Interviewer: The target is glutaredoxin-1 from Trichuris: MSDAMSFVKKLISSKKVVVFTKRSCPYCANVVKVLSFYDLPEDNFEVIDLEDRPDYDAIMGSLKELTGARTVPRVFINEKSIGGSTDLDKIHKSGELGRMLEDLGLTS

The starting nanobody, numbered sequentially rather than by an antibody scheme, is: QVQLVESGGGLVQAGGSLRLSCTASGRTSRILLMAWFRQAPGKEREFLATVIFLFDVTYYMDSVKGRFTISRDKGKNTVYLQMDSLKPEDTAVYYCTARLLGPDGRKYWGQGTQVTVSS

Modelled complex:
Amino acid sequence: MSDAMSFVKKLISSKKVVVFTKRSCPYCANVVKVLSFYDLPEDNFEVIDLEDRPDYDAIMGSLKELTGARTVPRVFINEKSIGGSTDLDKIHKSGELGRMLEDLGLTS
Amino acid sequence: QVQLVESGGGLVQAGGSLRLSCTASGRTSRILLMAWFRQAPGKEREFLATVIFLFDVTYYMDSVKGRFTISRDKGKNTVYLQMDSLKPEDTAVYYCTARLLGPDGRKYWGQGTQVTVSS
């Protein structure tokens, strides 16, 4: 397993909600906005800033291998790929995201 | 460790304005966002607005859009909530929160500040 793949897998498993982002990406801002509505517990939400990392390309290659997409944002909940901003918006607006987070004990 | 101190709450007549502030101190170099919530007696805590430091953007709930303005002092870890055209329904304890970026992505809450809007 490459160093980048190990890093990505460790992050995905480290908290229930993990988002890979770049601060130059407006779709990333939307994902963080959507997730901030849910008041997630501190131990369960992490936002990774990939901007200016020297290993950016390796990390994105690992994310492509795991998810089929080489773009940010990449959203993981309970180690499962949710997708990007539009995927998260869809399940947010339908109420599915709220139910999913509640089932995981992450909302009250 | 991050500590949040809210100020600016108080008693105000309907139609009036208040400006809340929240200052983060301690290990604040990696703040992802700061946000305002409120909780009225007997009601669930309500998200109001956020400024996301990482992306330098703000967002508002529809219930306060146009009346409340969140802003940031970029030289400081301070956010403000300017509340205009206040209504008795805005009476609540207002809470500031901050969430840190990255592996120490901890969330912190202030103690809250009371806002009371009389008719």

How does it sit?

Designer: Every structure and binding verdict here comes from prediction, not measurement. The binder's CDR2 residues I52, F55 and Y59 lie along the target helix carrying C28, A29, V32 and K33. Binder L32 and L101 cover V47 on a target strand, while R99, R106 and K107 in CDR3 reach the target loop from D39 to E42.

Interviewer: Does L32S undermine what this baseline already does well?

Designer: Yes, predicted binding falls sharply. Binder L32, in CDR1, rests against target V47, and with serine the model cannot place the binder reliably. A small polar side chain probably leaves that hydrophobic spot poorly covered.

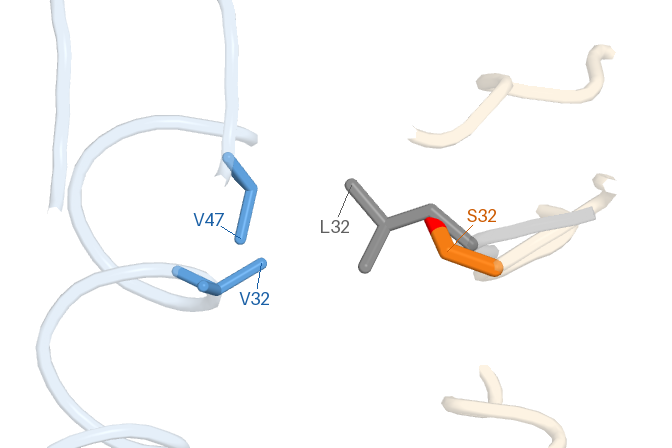
L32S is overlaid on the baseline pose near target V32 and V47, with the old side chain gray, the new one orange and target residues blue. Throughout, dashed lines are the polar contacts of just the one model drawn; the text goes by what most predictions agree on, which may be fewer bonds.

Interviewer: What are Y59D, P103R and K107H together likely to do to binding?

Designer: Likely diminish it greatly. In the baseline, Y59 leans on target K33, P103 grazes target K15 and E46, and K107 forms a salt bridge with target D39. The variant's placement is uncertain. Histidine, mostly uncharged, may lose that bridge, but three substitutions share the blame.

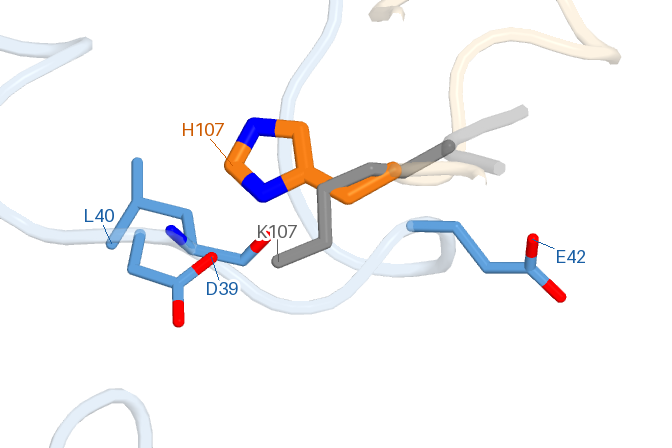
K107H is overlaid on the baseline pose beside target D39, L40 and E42.

Interviewer: Would P103S with K107R make the binder better?

Designer: Probably not; it looks far worse, with no dependable pose. Arginine keeps the charge that pairs with target D39, so charge alone is not enough. Its bulkier tip may fit badly, or losing proline may loosen CDR3.

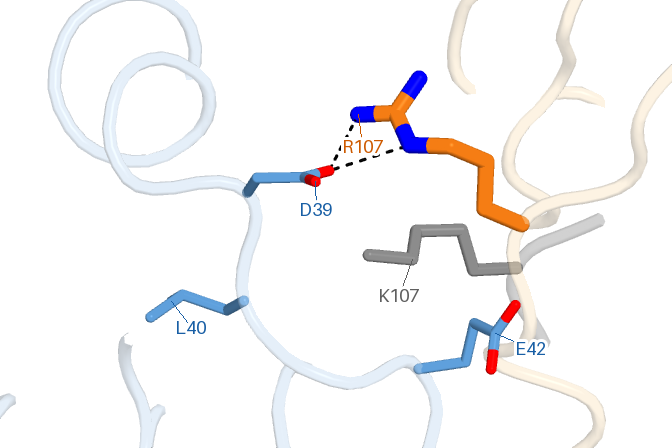
K107R is shown with target D39, L40 and E42.

Interviewer: How does binding shift, if at all, with L32G, Y59D and L101D?

Designer: The prediction shifts steeply downward, and the binder finds no settled position. Both leucines covering target V47 go, along with the tyrosine against target K33. Stripping that hydrophobic cover is a plausible cause, though this round isolates nothing.

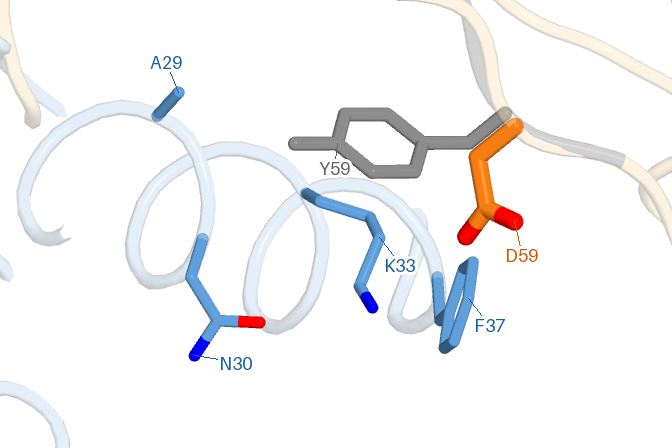
Y59D is overlaid on the baseline pose near target A29, N30, K33 and F37.

Interviewer: Summarise the consequence of L33I, G102L and R106P.

Designer: Greatly reduced predicted binding. Binder L33 only brushes target V32 and S36, and G102 skims target E46 and V47, but R106 has a salt bridge to target E42. Proline removes that charge and constrains the backbone, which could matter; without a trustworthy pose, the cause stays open.

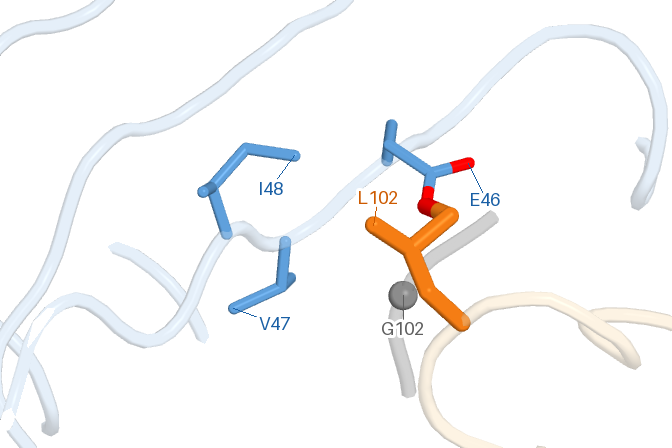
G102L is shown beside target E46, V47 and I48.

Interviewer: Does combining L33I, T50S and L54Y undermine the baseline?

Designer: Yes, severely, by prediction. Binder L33 and T50 have only glancing contact with target S36, whereas L54 sits against target R23 and D49. Tyrosine might crowd that spot, but the variant's pose is too uncertain to tell.

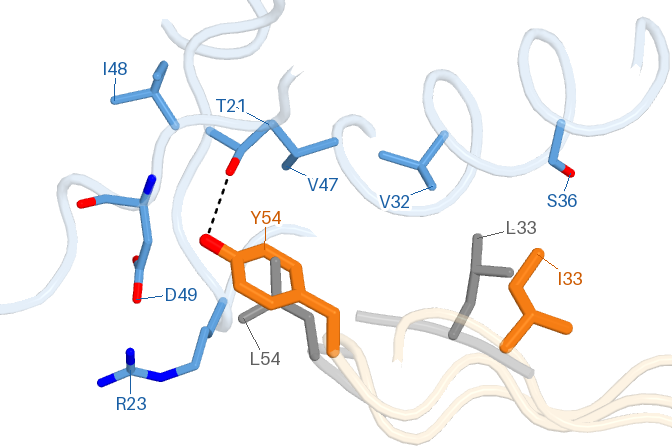
L54Y and L33I are shown with target R23, V32, S36 and D49.

Interviewer: What are Y59A, R99F and P103A likely to do?

Designer: Likely diminish binding. R99 hydrogen-bonds to the backbone of target L40 and lies against target F45. Phenylalanine cannot make that bond, and the alanines trim side chains facing target K33 and E46. No convincing pose emerges to separate these effects.

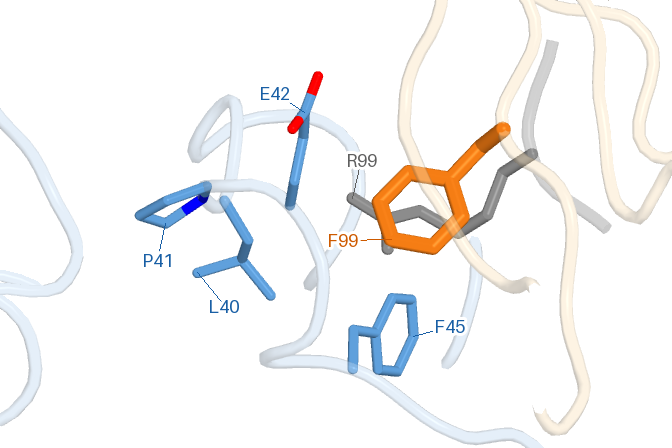
R99F is shown with target L40, P41, E42 and F45.

Interviewer: Would Y59E with G105H improve the binder?

Designer: Probably not; it looks much worse, and its placement is unresolved. Glutamate could in principle pair with target K33, where the tyrosine rests. G105 lies just within reach of target K15 and E42, and histidine may cost the loop room or flexibility. Either substitution could be responsible.

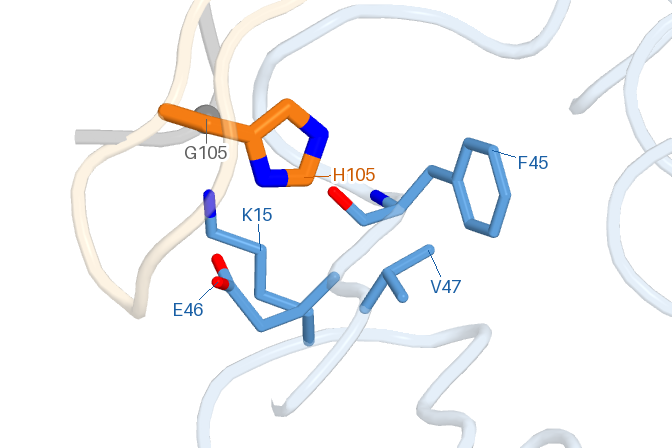
G105H is shown near target K15, F45, E46 and V47.

Interviewer: Which way does binding move with F55D and R99V?

Designer: Far downward, in the prediction, with no reliable docking. Binder F55 nestles among target T21, R23, C28, A29 and V32, a largely nonpolar patch that should suit a ring better than a carboxylate. Valine also gives up R99's hydrogen bond, so both losses may count.

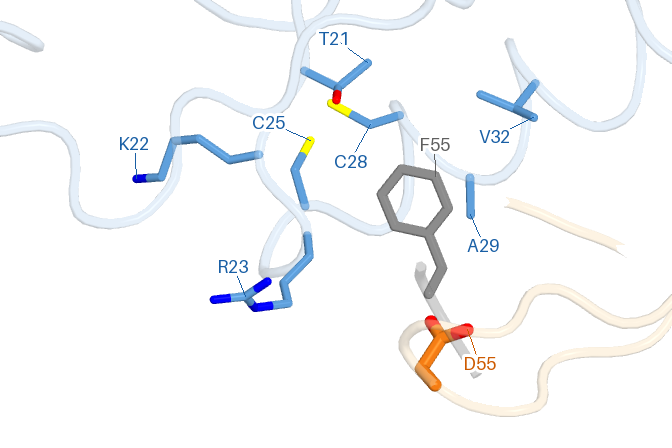
F55D is overlaid on the baseline pose among target T21, R23, C28, A29 and V32.

Interviewer: Sum up the effect of T50Q.

Designer: Greatly enhanced predicted binding, making this the new baseline. In CDR2, threonine brushes target S36, and glutamine merely brushes target K33, which explains little. Elsewhere, binder R30 gains a salt bridge with target E46 and L101 reaches target F45, while binder F37, R99 and K107 lose some packing. The benefit may be indirect.

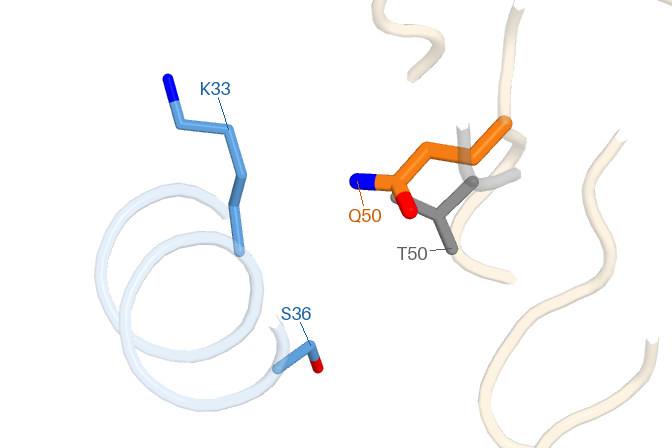
T50Q is shown with target K33 and S36.

Interviewer: Does L101F undermine the new baseline?

Designer: Yes, predicted binding drops heavily. Binder L101 now fits against target F45 and V47, and phenylalanine leaves the pose in doubt. The ring is hydrophobic too, so I suspect its shape is awkward in this particular arrangement.

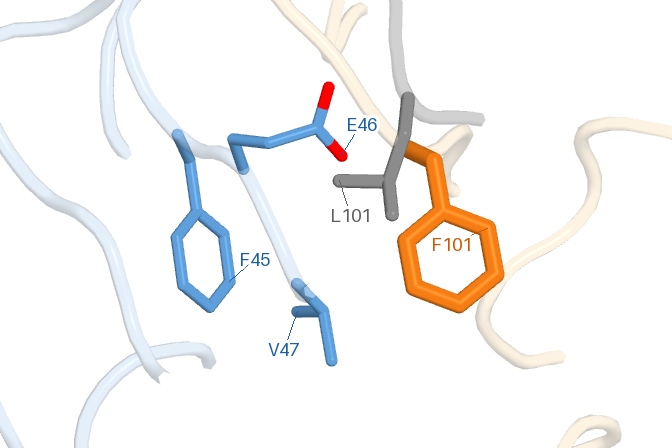
L101F is overlaid on the baseline pose beside target F45, E46 and V47.

Interviewer: What is R99W likely to do?

Designer: Likely weaken binding. In this baseline, R99 makes a salt bridge with target D39 as well as its hydrogen bond to the target's L40 backbone. Tryptophan lies against target S36, L40 and F45 but keeps neither polar link, and packing apparently does not compensate.

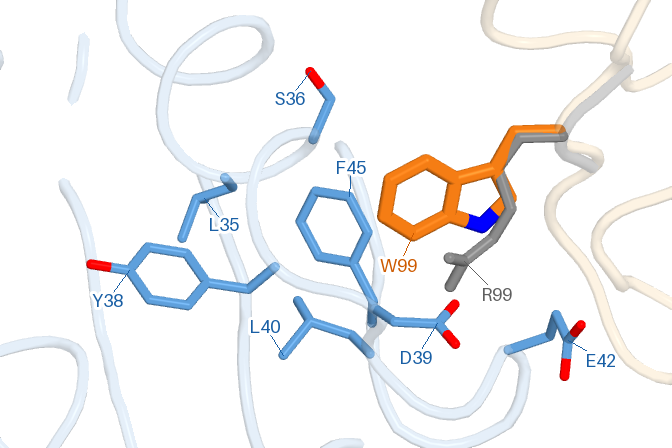
R99W is shown with target S36, D39, L40 and F45.

Interviewer: Would Y59D with G102F make the binder better?

Designer: Probably, yes, and both carry forward. Binder G102 hardly reaches target D43, whereas F102 settles against target F7, L11, E46 and I48, with backbone hydrogen bonds to E46 and V47. D59 keeps the contact with target K33. The pose shifts, and binder R30 swaps its salt bridge from target E46 to D49, coming close to the like-charged target R23. The ring's new hydrophobic contacts are the tempting explanation, but the substitutions arrive together.

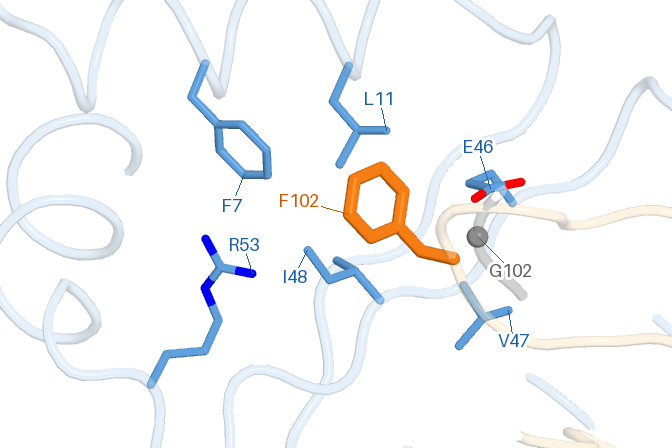
G102F is shown with target F7, L11, V47 and I48, with the old binder overlaid on the new pose.

Interviewer: How does binding shift with L32T and V57S?

Designer: Sharply downward, the model predicts, and the pose becomes unreliable. Binder L32 spans target V32 and V47, and V57 touches target K33. Both replacements are smaller and more polar, which fits the earlier hint that position 32 needs hydrophobic bulk, though V57S may contribute.

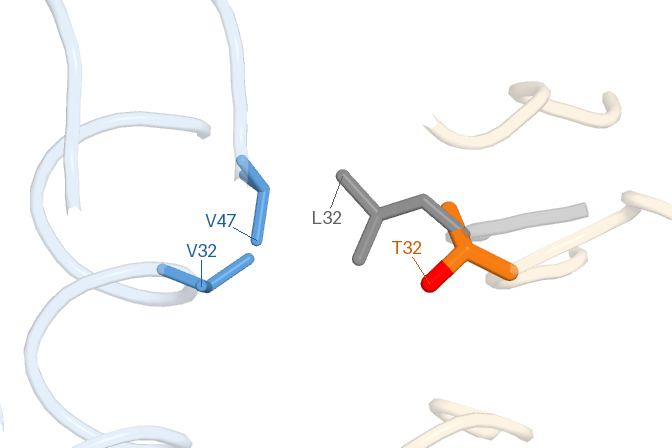
L32T is shown with target V32 and V47.

Interviewer: Summarise what Q50T, I52V and L101F do together.

Designer: Enhanced predicted binding, and all three join the baseline. The restored T50 sits against target S36, V52 adds target A29 to its contacts with V32 and K33, and F101 adds target D49 to V47. Binder L54 trades target D49 for A29, and F55 trades target T21 for S24 and C25. L101F hurts alone on an earlier baseline, so the shifted pose or its companion substitutions may make room for it.

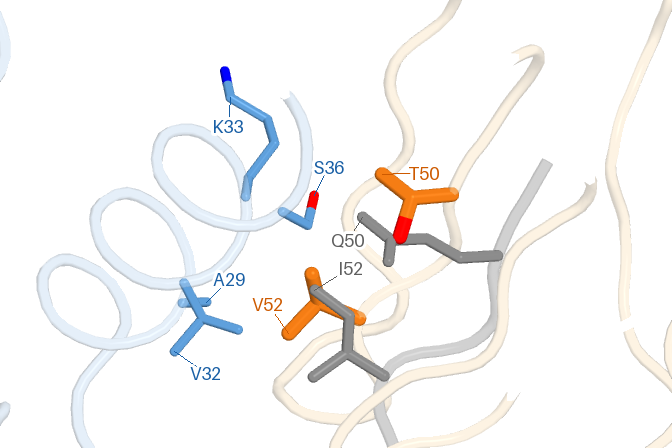
I52V and Q50T are shown with target A29, V32, K33 and S36.

Interviewer: Does F102G with K107Q undermine the baseline?

Designer: Yes, the predicted loss is large. Glycine gives up the packing on target F7, L11 and I48 and the backbone bond with target V47. Glutamine keeps the backbone hydrogen bond to target E42 but loses the salt bridge with D39. Binder F101 picks up target R23, evidently too little to offset the paired losses.

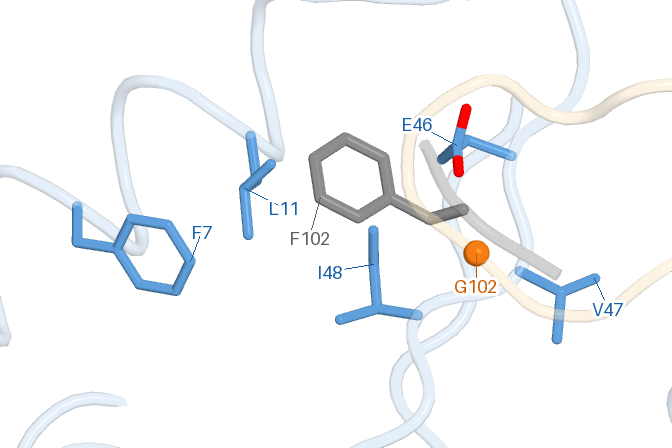
F102G is shown with target F7, L11, E46, V47 and I48.

Interviewer: Which design comes out best overall?

Designer: The one carrying I52V, Y59D, L101F and G102F, with position 50 back at threonine: QVQLVESGGGLVQAGGSLRLSCTASGRTSRILLMAWFRQAPGKEREFLATVVFLFDVTDYMDSVKGRFTISRDKGKNTVYLQMDSLKPEDTAVYYCTARLFFPDGRKYWGQGTQVTVSS

Its interface is confidently modelled, and its predicted binding is far better than the start's.

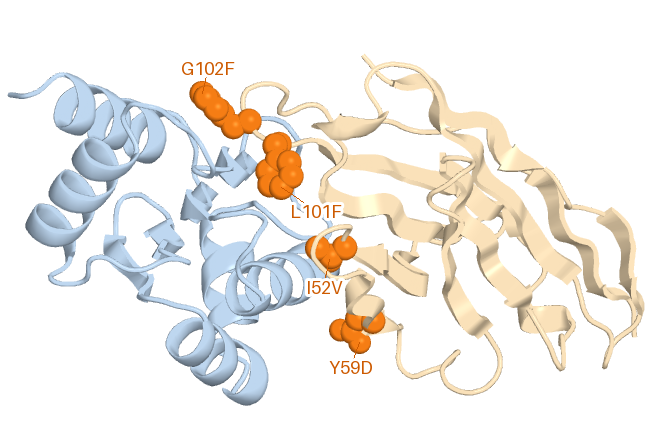
The final complex shows the target in pale blue, the binder in pale orange and side chains differing from the start as orange spheres.

Interviewer: So what does this target want from a binder?

Designer: The predictions favor broad hydrophobic cover with a few polar anchors. Binder L32 and F101 cover target V47, and F102 reaches target F7, L11 and I48 while its backbone pairs with the strand. In CDR2, nonpolar V52, L54, F55 and V57 follow the target from R23 to K33. The anchors are binder R99, donating a hydrogen bond to the target's L40 backbone, and K107, pairing with target D39.

They disfavor small or polar residues at binder position 32 and tryptophan at 99. Replacing F55, F102 or K107 also looks risky, though that evidence comes from combined substitutions. Positions 50 and 101 seem to depend on their surroundings, so choices there are best judged afresh whenever the pose moves.